Swapping side chains in a nanobody against a blue copper protein

The target is a bacterial blue (type 1) copper domain-containing protein.

Target sequence: MSSPPLDRYPNFGGSPTTNVHAMTPNMVTIRSGGSVNFIVSGLHNIAIYDDGVTPTDINIALTTPTTSATPPVLPIIDDPNRRIYRGVDPSLQSRDRVEVVNFAAPGTYLVICGVLPHFAGGMYGYVRVLPN

Starting nanobody, numbered sequentially along the chain: QVQLVESGGGLVQPGGSLRLSCAASGFTSEPPLDAWFRQAPGKEREGVSWLVNAIGATTYVDSVKDRFTISRHNANNTVYLQMNMLKPEDTAIYYCAAFEYPGESDYDYGRYYWGQGTQVTVSS

Computed backbone of the complex, before any changes:
Amino acid sequence: MSSPPLDRYPNFGGSPTTNVHAMTPNMVTIRSGGSVNFIVSGLHNIAIYDDGVTPTDINIALTTPTTSATPPVLPIIDDPNRRIYRGVDPSLQSRDRVEVVNFAAPGTYLVICGVLPHFAGGMYGYVRVLPN
Amino acid sequence: QVQLVESGGGLVQPGGSLRLSCAASGFTSEPPLDAWFRQAPGKEREGVSWLVNAIGATTYVDSVKDRFTISRHNANNTVYLQMNMLKPEDTAIYYCAAFEYPGESDYDYGRYYWGQGTQVTVSS
Repeated sequence: MSSPPLDRYPNFGGSPTTNVHAMTPNMVTIRSGGSVNFIVSGLHNIAIYDDGVTPTDINIALTTPTTSATPPVLPIIDDPNRRIYRGVDPSLQSRDRVEVVNFAAPGTYLVICGVLPHFAGGMYGYVRVLPN
Repeated sequence: QVQLVESGGGLVQPGGSLRLSCAASGFTSEPPLDAWFRQAPGKEREGVSWLVNAIGATTYVDSVKDRFTISRHNANNTVYLQMNMLKPEDTAIYYCAAFEYPGESDYDYGRYYWGQGTQVTVSS
């Protein structure tokens, strides 16, 4: 699971300086055909990449809006290469949500937060899918 | 307060080289992401190169790939853009940028910091 429960926003019970942008746990193991519930709290995007993709493989020049957009626009990584799941744009949907993803084939799948500064700060993890 | 100051711009002939520097001050820790952007006359600002500091990963737009190299020297807190084989279409104002997690007023977005820009002109 990627974030704390919905009613645990730091900003409701604490200072913005206590925000934590983390994917917790950063490794989940399931069997093929199983699903992962990504519990999202805050301004985050879920993108999942095929077996064998690592963080250094992600092309962070590919974003929505494009890199030509003038800051402070929040760029979401939108690299389609070997992507198997493109999650909700947090600017368009509830920041407190669950996204459910099924995994049919064995492999080790990279999961990132597509919000560019969050990814760059280490907000990524893996789903390890074992054979049945 | 965070400041980014670019230097190293100038006039260069096609095929030449320049190295841009971005001196950073006021950060409490290394920012997770450093970048270079550019804006040509009459065009929108575009990203050129990115450095993910935690893993050392670099990314370039296709038009500069294999010609430009981003790097960071942590001892002097400076980011560089080495630009080789310069072309007239590389003419632009170049801005360095750093992305840092927000302070109190910028909840959940992260924060971009920008330099003032340095002019690069490639002309014979």

All structures and binding changes here are computer predictions, not lab measurements.

1. Would Thr59Ala in CDR2 and Tyr107Asn in CDR3 disrupt binding to the target? Result: No, predicted binding looks undisturbed. The binder's Ala59 still rests against target Ile60 and Ala61, giving up only Asn59. Tyr107 merely grazes target Arg95, so probably little is lost with asparagine. The starting nanobody remains the baseline, the best design so far.

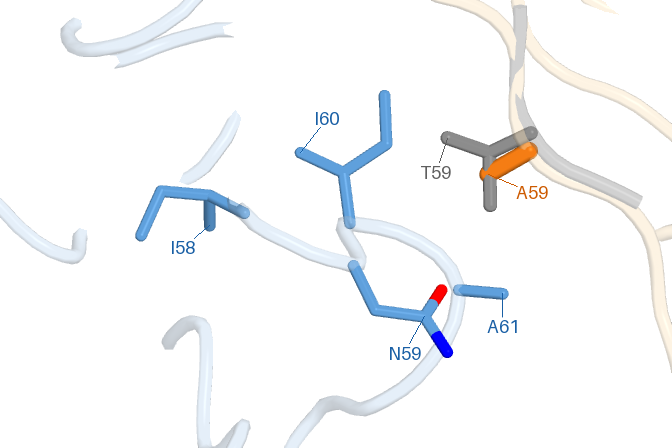
Thr59Ala beside target Ile58, Asn59, Ile60 and Ala61, with the old side chain gray, the new one orange and target residues blue. The close-ups each come from a single predicted structure, whose polar contacts are dashed; the text follows the consensus of the predictions, so the two can differ.

2. After Ile55Val in CDR2 and Tyr109Asp in CDR3, how well does this binder bind? Result: Probably less well, the prediction says, so neither swap stays. In the baseline, Ile55 meets target Pro55 and Thr56, while Tyr109 covers target Leu43 and Leu74. A charged aspartate plausibly suits those greasy leucines poorly, but there is no reliable pose to check.

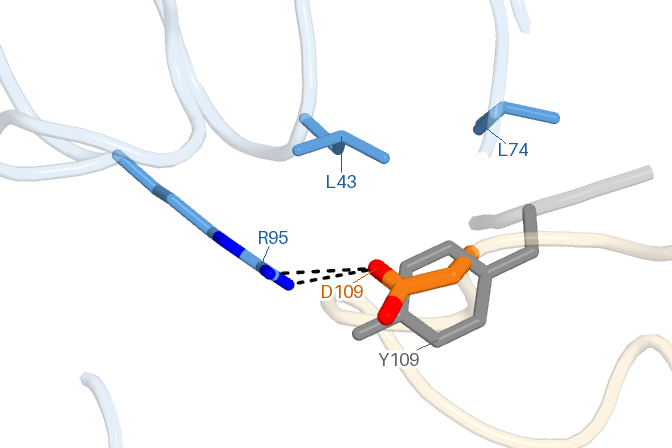
Tyr109Asp with target Leu43, Leu74 and Arg95.

3. Do Pro102Asp and Glu104Asn in CDR3 make the binder–target association less stable? Result: Yes, predicted stability falls, and both are dropped. The original residues only brush the target, Pro102 at His21 and Glu104 at Pro16 and Thr17. The variant cannot be placed confidently, so contacts leave the loss unexplained.

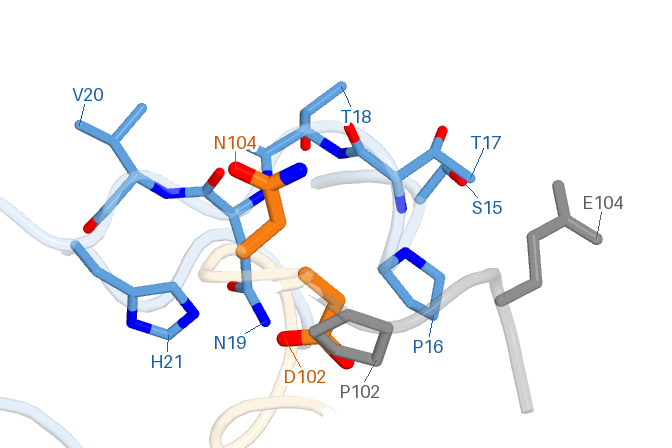
Glu104Asn and Pro102Asp laid onto the earlier pose, beside target Ser15 through His21.

4. Does a variant with Tyr107Thr and Asp108Ile in CDR3 bind better or worse than the baseline? Result: Worse; predicted binding drops, and the baseline stands. Thr107 has no steady partner, while Ile108 firms up aspartate's faint contact with target Leu43. The binder shifts, and its Tyr109 gains target Val73, but its Tyr101 loses a hydrogen bond to the backbone of target His118. That loss may outweigh the added packing.

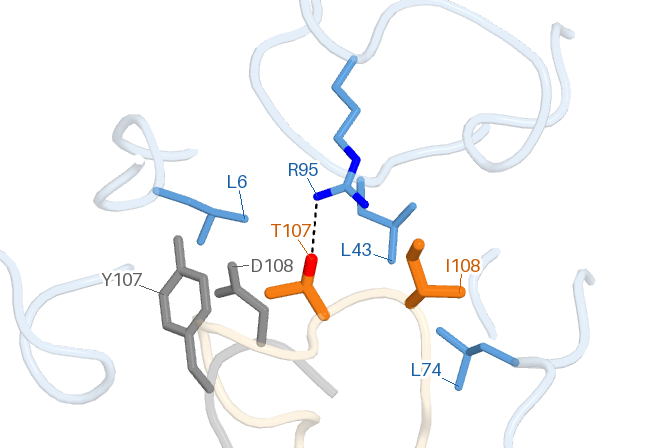
Asp108Ile and Tyr107Thr near target Leu43, Leu74 and Arg95, with the old binder laid onto the new pose.

5. Could Tyr101Phe and Tyr109Leu in CDR3 give the binder a tighter hold? Result: No, the predicted hold stays similar, and neither is kept. Leu109 covers target Leu43 and Leu74 as tyrosine does. Phe101, lacking a hydroxyl, loses the hydrogen bonds to the backbone of target Pro117 and His118 but leans on both residues, suggesting those bonds are replaceable.

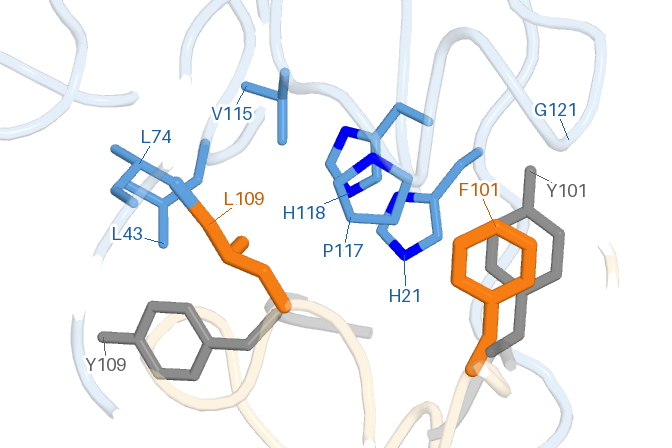
Tyr101Phe and Tyr109Leu with target His21, Leu43, Leu74, Pro117 and His118.

6. Should we expect Val52Ala in CDR2 and Tyr101Leu in CDR3 to leave binding intact, or change it? Result: The prediction is a change for the better. Ala52 keeps target Ala120, and Leu101 trades tyrosine's wider contacts for target Pro117 alone. The binder resettles: its Ala54 forms a backbone hydrogen bond with target Ala120, and its Ile55 reaches target Phe119. Smaller side chains may let CDR2 sit closer, though neither swap can be credited separately. Both enter the baseline.

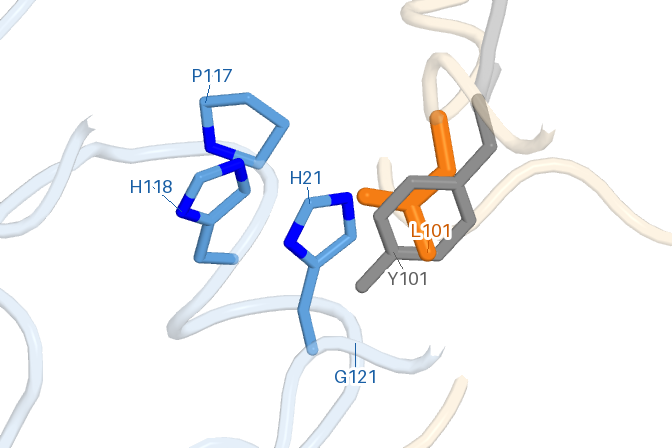
Tyr101Leu with target His21, Pro117, His118 and Gly121.

7. Would Ala54Arg in CDR2, with Phe99Leu and Glu104Trp in CDR3, disrupt binding? Result: No, they enhance predicted binding. Leu99 touches target Leu116 as well as Pro117, and Trp104 lies against target Pro16 and Asn19 where glutamate met Thr17. The pose moves and CDR2 sheds contacts, including the backbone bond at position 54. New nonpolar packing in CDR3 may more than compensate. All three carry forward.

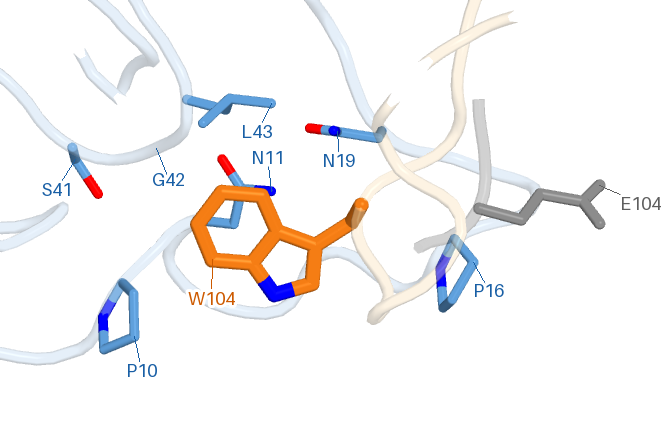
Glu104Trp near target Pro10, Asn11, Pro16 and Asn19, with the old binder laid onto the new pose.

8. After Glu30Pro in CDR1, plus Glu100Thr and Tyr109Asp in CDR3, how well does this binder bind? Result: Probably less well, as modelled, and none is kept. Position 30 has no steady target contact either way, and Thr100 only skims target Pro117 in the shifted pose. Asp109 gives up tyrosine's contact with target Leu74, again suggesting that this patch prefers a hydrophobic partner.

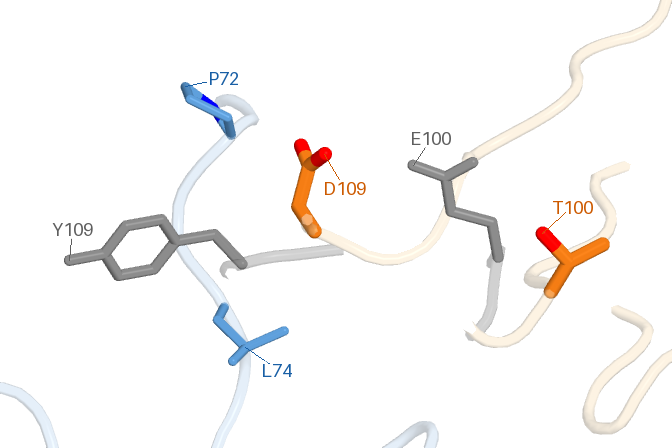
Tyr109Asp and Glu100Thr with target Pro72 and Leu74.

9. Do Arg54Glu in CDR2 and Tyr109Phe in CDR3 make the association less stable? Result: Yes, it is predicted to weaken, so both are discarded. Yet Glu54 restores the backbone bond to target Ala120 that arginine lacks, and Phe109 adds target Leu43 to Leu74. The charge reversal may matter, but the contacts do not explain the decline.

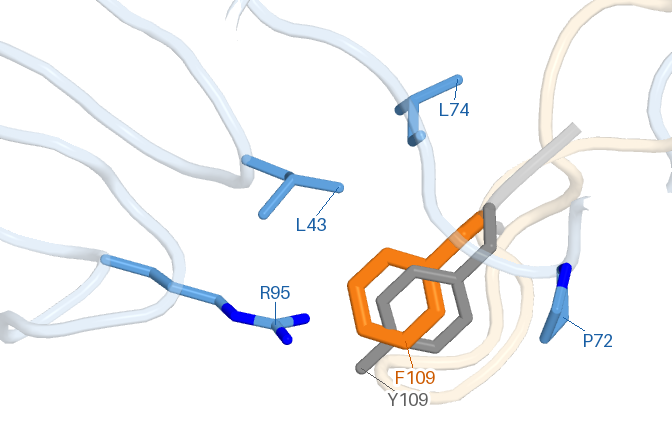
Tyr109Phe with target Leu43, Pro72, Leu74 and Arg95.

10. Does a variant with Leu33Ile in CDR1 and Leu99Asn in CDR3 bind better or worse than the baseline? Result: Far worse; predicted binding drops sharply, and the baseline stays. Ile33 keeps target Leu116 and adds Ala120, whereas Asn99 loses target Leu116 and retains only Pro117. A polar amide on this nonpolar surface is the likelier culprit, though neither swap is tested alone.

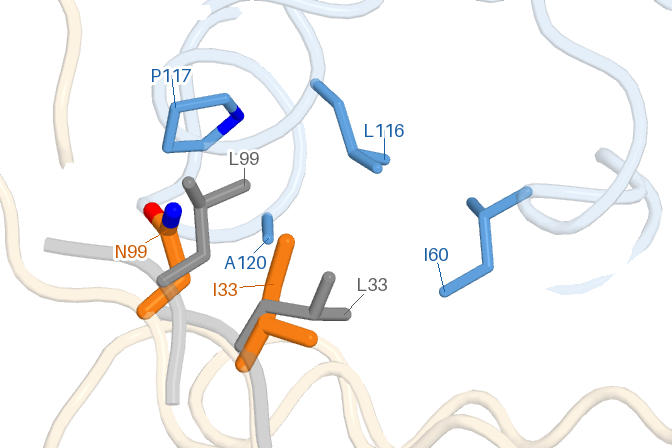
Leu33Ile and Leu99Asn with target Ile60, Leu116, Pro117 and Ala120.

11. Could Pro32Tyr in CDR1 and Pro102His in CDR3 tighten the hold? Result: No, the computed hold is similar, and neither is adopted. Tyr32 keeps target Pro117 but loses Ala120, and His102 drops proline's faint contacts. Elsewhere, the binder's Asp108 gains hydrogen bonds to target Asn19 and His21 while its Leu33 leaves target Leu116, perhaps an even trade.

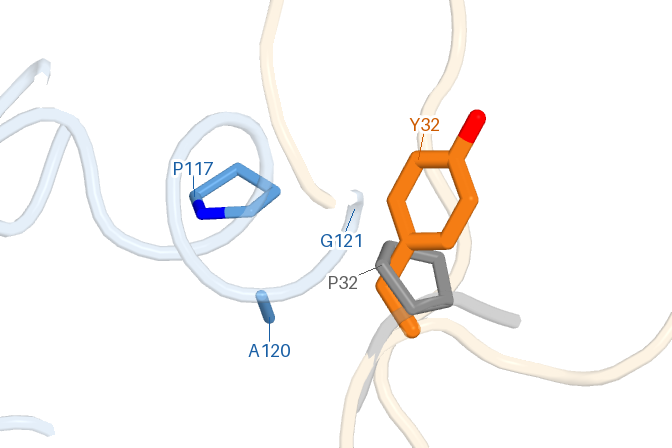
Pro32Tyr with target Pro117, Ala120 and Gly121.

12. Should we expect Ala52Val and Ile55Thr in CDR2, with Asp108Gln in CDR3, to leave binding intact, or change it? Result: Expect a change for the worse, so none carries forward. Val52 still meets target Ala120, and Gln108 still meets target Leu43. But where Ile55 nestles against target Phe119, Ala120 and Tyr124, the smaller, polar threonine only grazes Thr56 and Tyr124. That lost hydrophobic contact is a plausible cause.

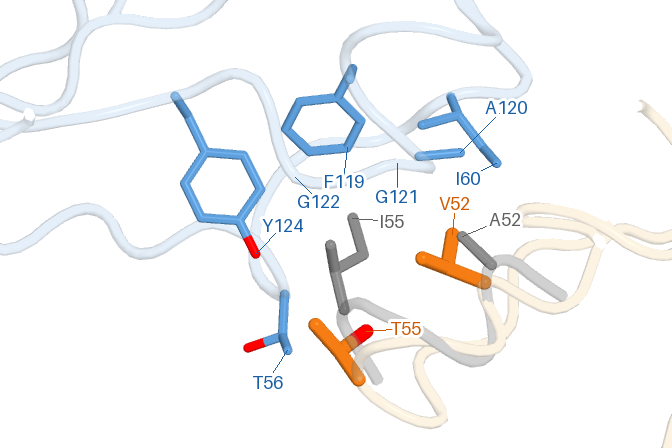
Ile55Thr and Ala52Val with target Thr56, Phe119, Ala120 and Tyr124.

13. Would Leu101Asp and Tyr109Phe in CDR3 disrupt binding? Result: No, modelled binding looks undisturbed, and the baseline is unchanged. Asp101 loses leucine's contact with target Pro117 and hardly reaches His21, while Phe109 stays on target Leu74. Neither the packing at binder position 101 nor the hydroxyl at 109 seems essential here.

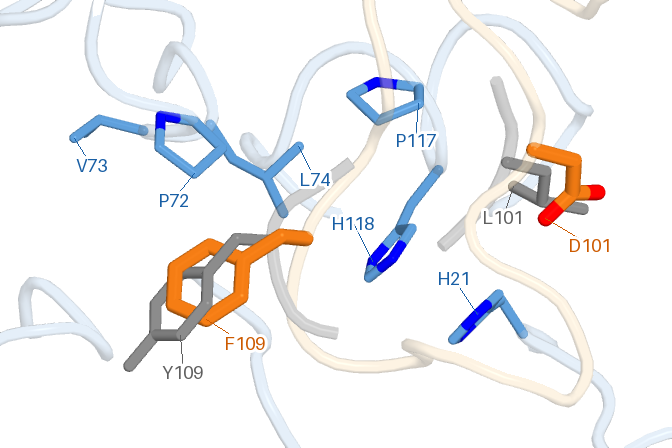
Tyr109Phe and Leu101Asp with target His21, Leu74, Pro117 and His118.

14. After Trp50Leu and Arg54Trp in CDR2, plus Pro102Tyr in CDR3, how well does this binder bind? Result: Far less well, by prediction, and all three are dropped. Leu50 still touches target Ile60 and Ala61, Trp54 settles on target Gly121, and position 102 remains peripheral. Leucine may cover its patch less fully than tryptophan's broad ring, but the contacts alone do not account for so large a loss.

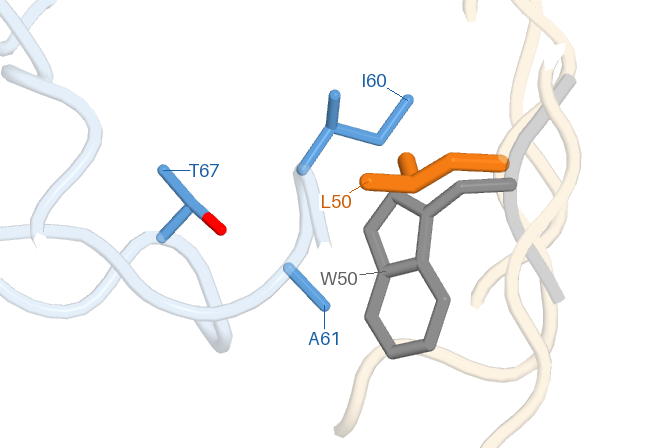
Trp50Leu with target Ile60, Ala61 and Thr67.

15. Do Glu100Ile and Leu101Trp in CDR3 make the association less stable? Result: Yes, it is computed to be less stable, and neither stays. Position 100 has no steady partner before or after. Trp101 adds target His118 to His21 and Pro117, but the binder's Leu99 loses target Leu116. The bulky ring may disturb more useful packing nearby.

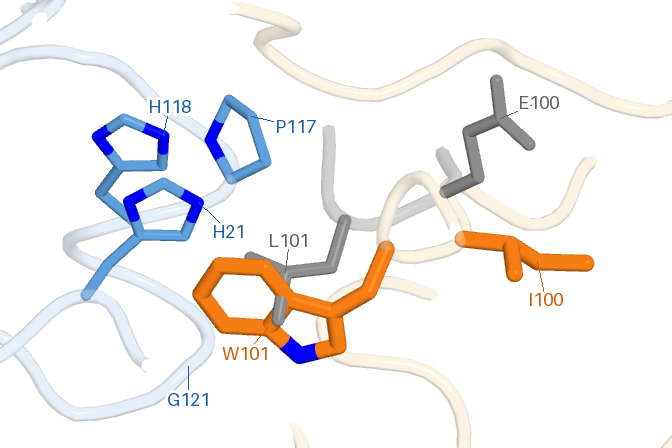
Leu101Trp and Glu100Ile with target His21, Pro117, His118 and Gly121.

16. Does a variant with Tyr107Pro and Tyr112Trp in CDR3 bind better or worse than the baseline? Result: Better; predicted binding improves. Trp112 rests on target Pro71, whereas tyrosine only brushes Thr67 and Leu116. Pro107 gains just faint contacts, but its neighbor Asp108 now hydrogen-bonds to target Asn19 and His118, and Tyr109 regains target Leu43. Proline may steady the loop while the larger ring extends its reach. The pair joins the baseline and shares the credit.

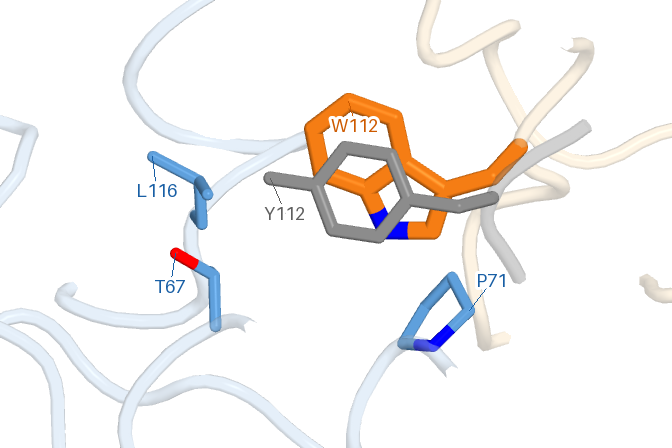
Tyr112Trp with target Thr67, Pro71 and Leu116.

17. Could Pro32Val in CDR1, Ile55Val in CDR2 and Gly110Phe in CDR3 give a tighter hold? Result: No, the predicted hold stays similar, and none is retained. Each gains target contacts: Val32 with Pro117 and Gly121, Val55 with Tyr124, and Phe110 with Val73, Pro75 and Pro117. However, the pose shifts, the binder's Leu99 leaves target Leu116, and its Asp108 loses both new hydrogen bonds, possibly cancelling the gains.

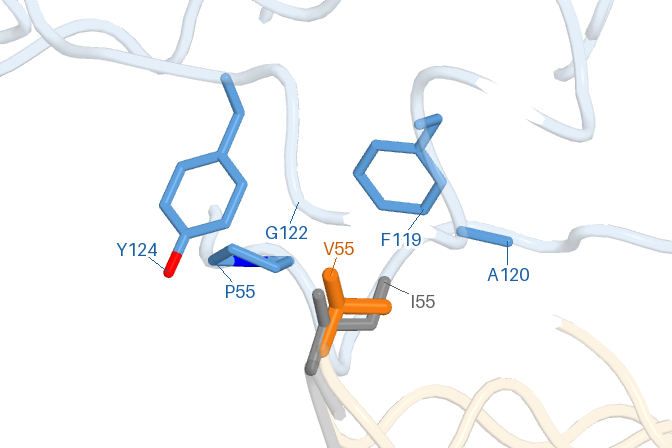
Ile55Val with target Pro55, Phe119, Ala120 and Tyr124.

18. Should we expect Pro32Val in CDR1 and Asp106Ser in CDR3 to leave binding intact, or change it? Result: Binding is predicted to stay intact, and the baseline holds. Val32 again adds target Pro117 and Gly121 to Ala120, and position 106 has no steady contact either way. The binder's Trp104 trades target Pro16 for Thr18 and its Tyr109 loses target Leu43, which may offset the extra packing.

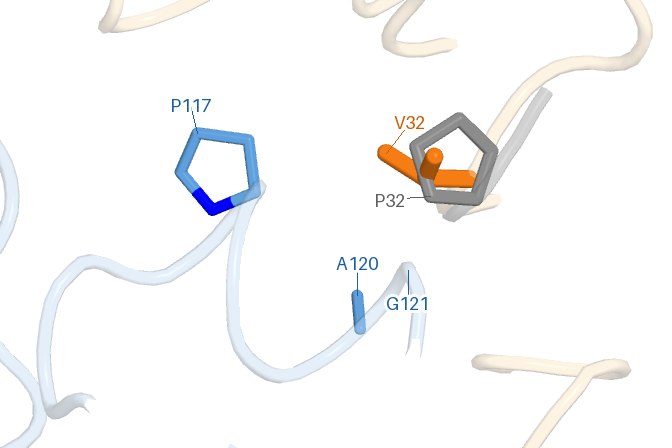
Pro32Val with target Pro117, Ala120 and Gly121.

The best overall is design 16, which carries Val52Ala, Ala54Arg, Phe99Leu, Tyr101Leu, Glu104Trp, Tyr107Pro and Tyr112Trp. It is predicted to bind far better than the starting nanobody, with moderate confidence in the modelled interface.

Final sequence: QVQLVESGGGLVQPGGSLRLSCAASGFTSEPPLDAWFRQAPGKEREGVSWLANRIGATTYVDSVKDRFTISRHNANNTVYLQMNMLKPEDTAIYYCAALELPGWSDPDYGRWYWGQGTQVTVSS

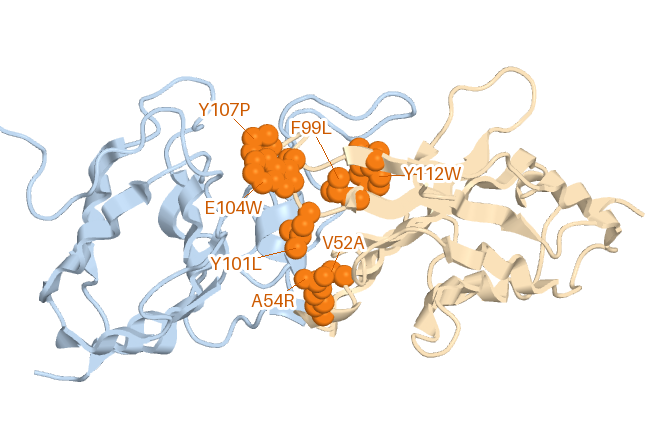
The final complex, with the target pale blue, the binder pale orange and side chains that differ from the start as orange spheres.

The predictions favor a binder that covers the target's helical patch of Leu116, Pro117, Phe119 and Ala120 with small to medium nonpolar side chains. Here those are Pro32, Leu33, Ala52, Ile55, Leu99 and Leu101, although positions 32 and 101 tolerate quite different residues.

Around that center, they favor broad hydrophobic side chains: Trp50 on target Ile60 and Ala61, Trp104 on target Pro16, Trp112 on target Pro71, and Tyr109 on target Leu43, Val73 and Leu74. Leucine or phenylalanine can apparently also serve at 109. The binder's Asp108 supplies polar contacts, with hydrogen bonds to target Asn19 and His118 and a salt bridge to target Arg95.

The predictions disfavor designs with asparagine at binder position 99, threonine at 55, aspartate at 109, leucine at 50 or tryptophan at 101, and those that replace Asp108. Each of these comes with other swaps, so individual blame is an inference. Extra contacts alone are a poor guide, since several designs gain them with no predicted benefit.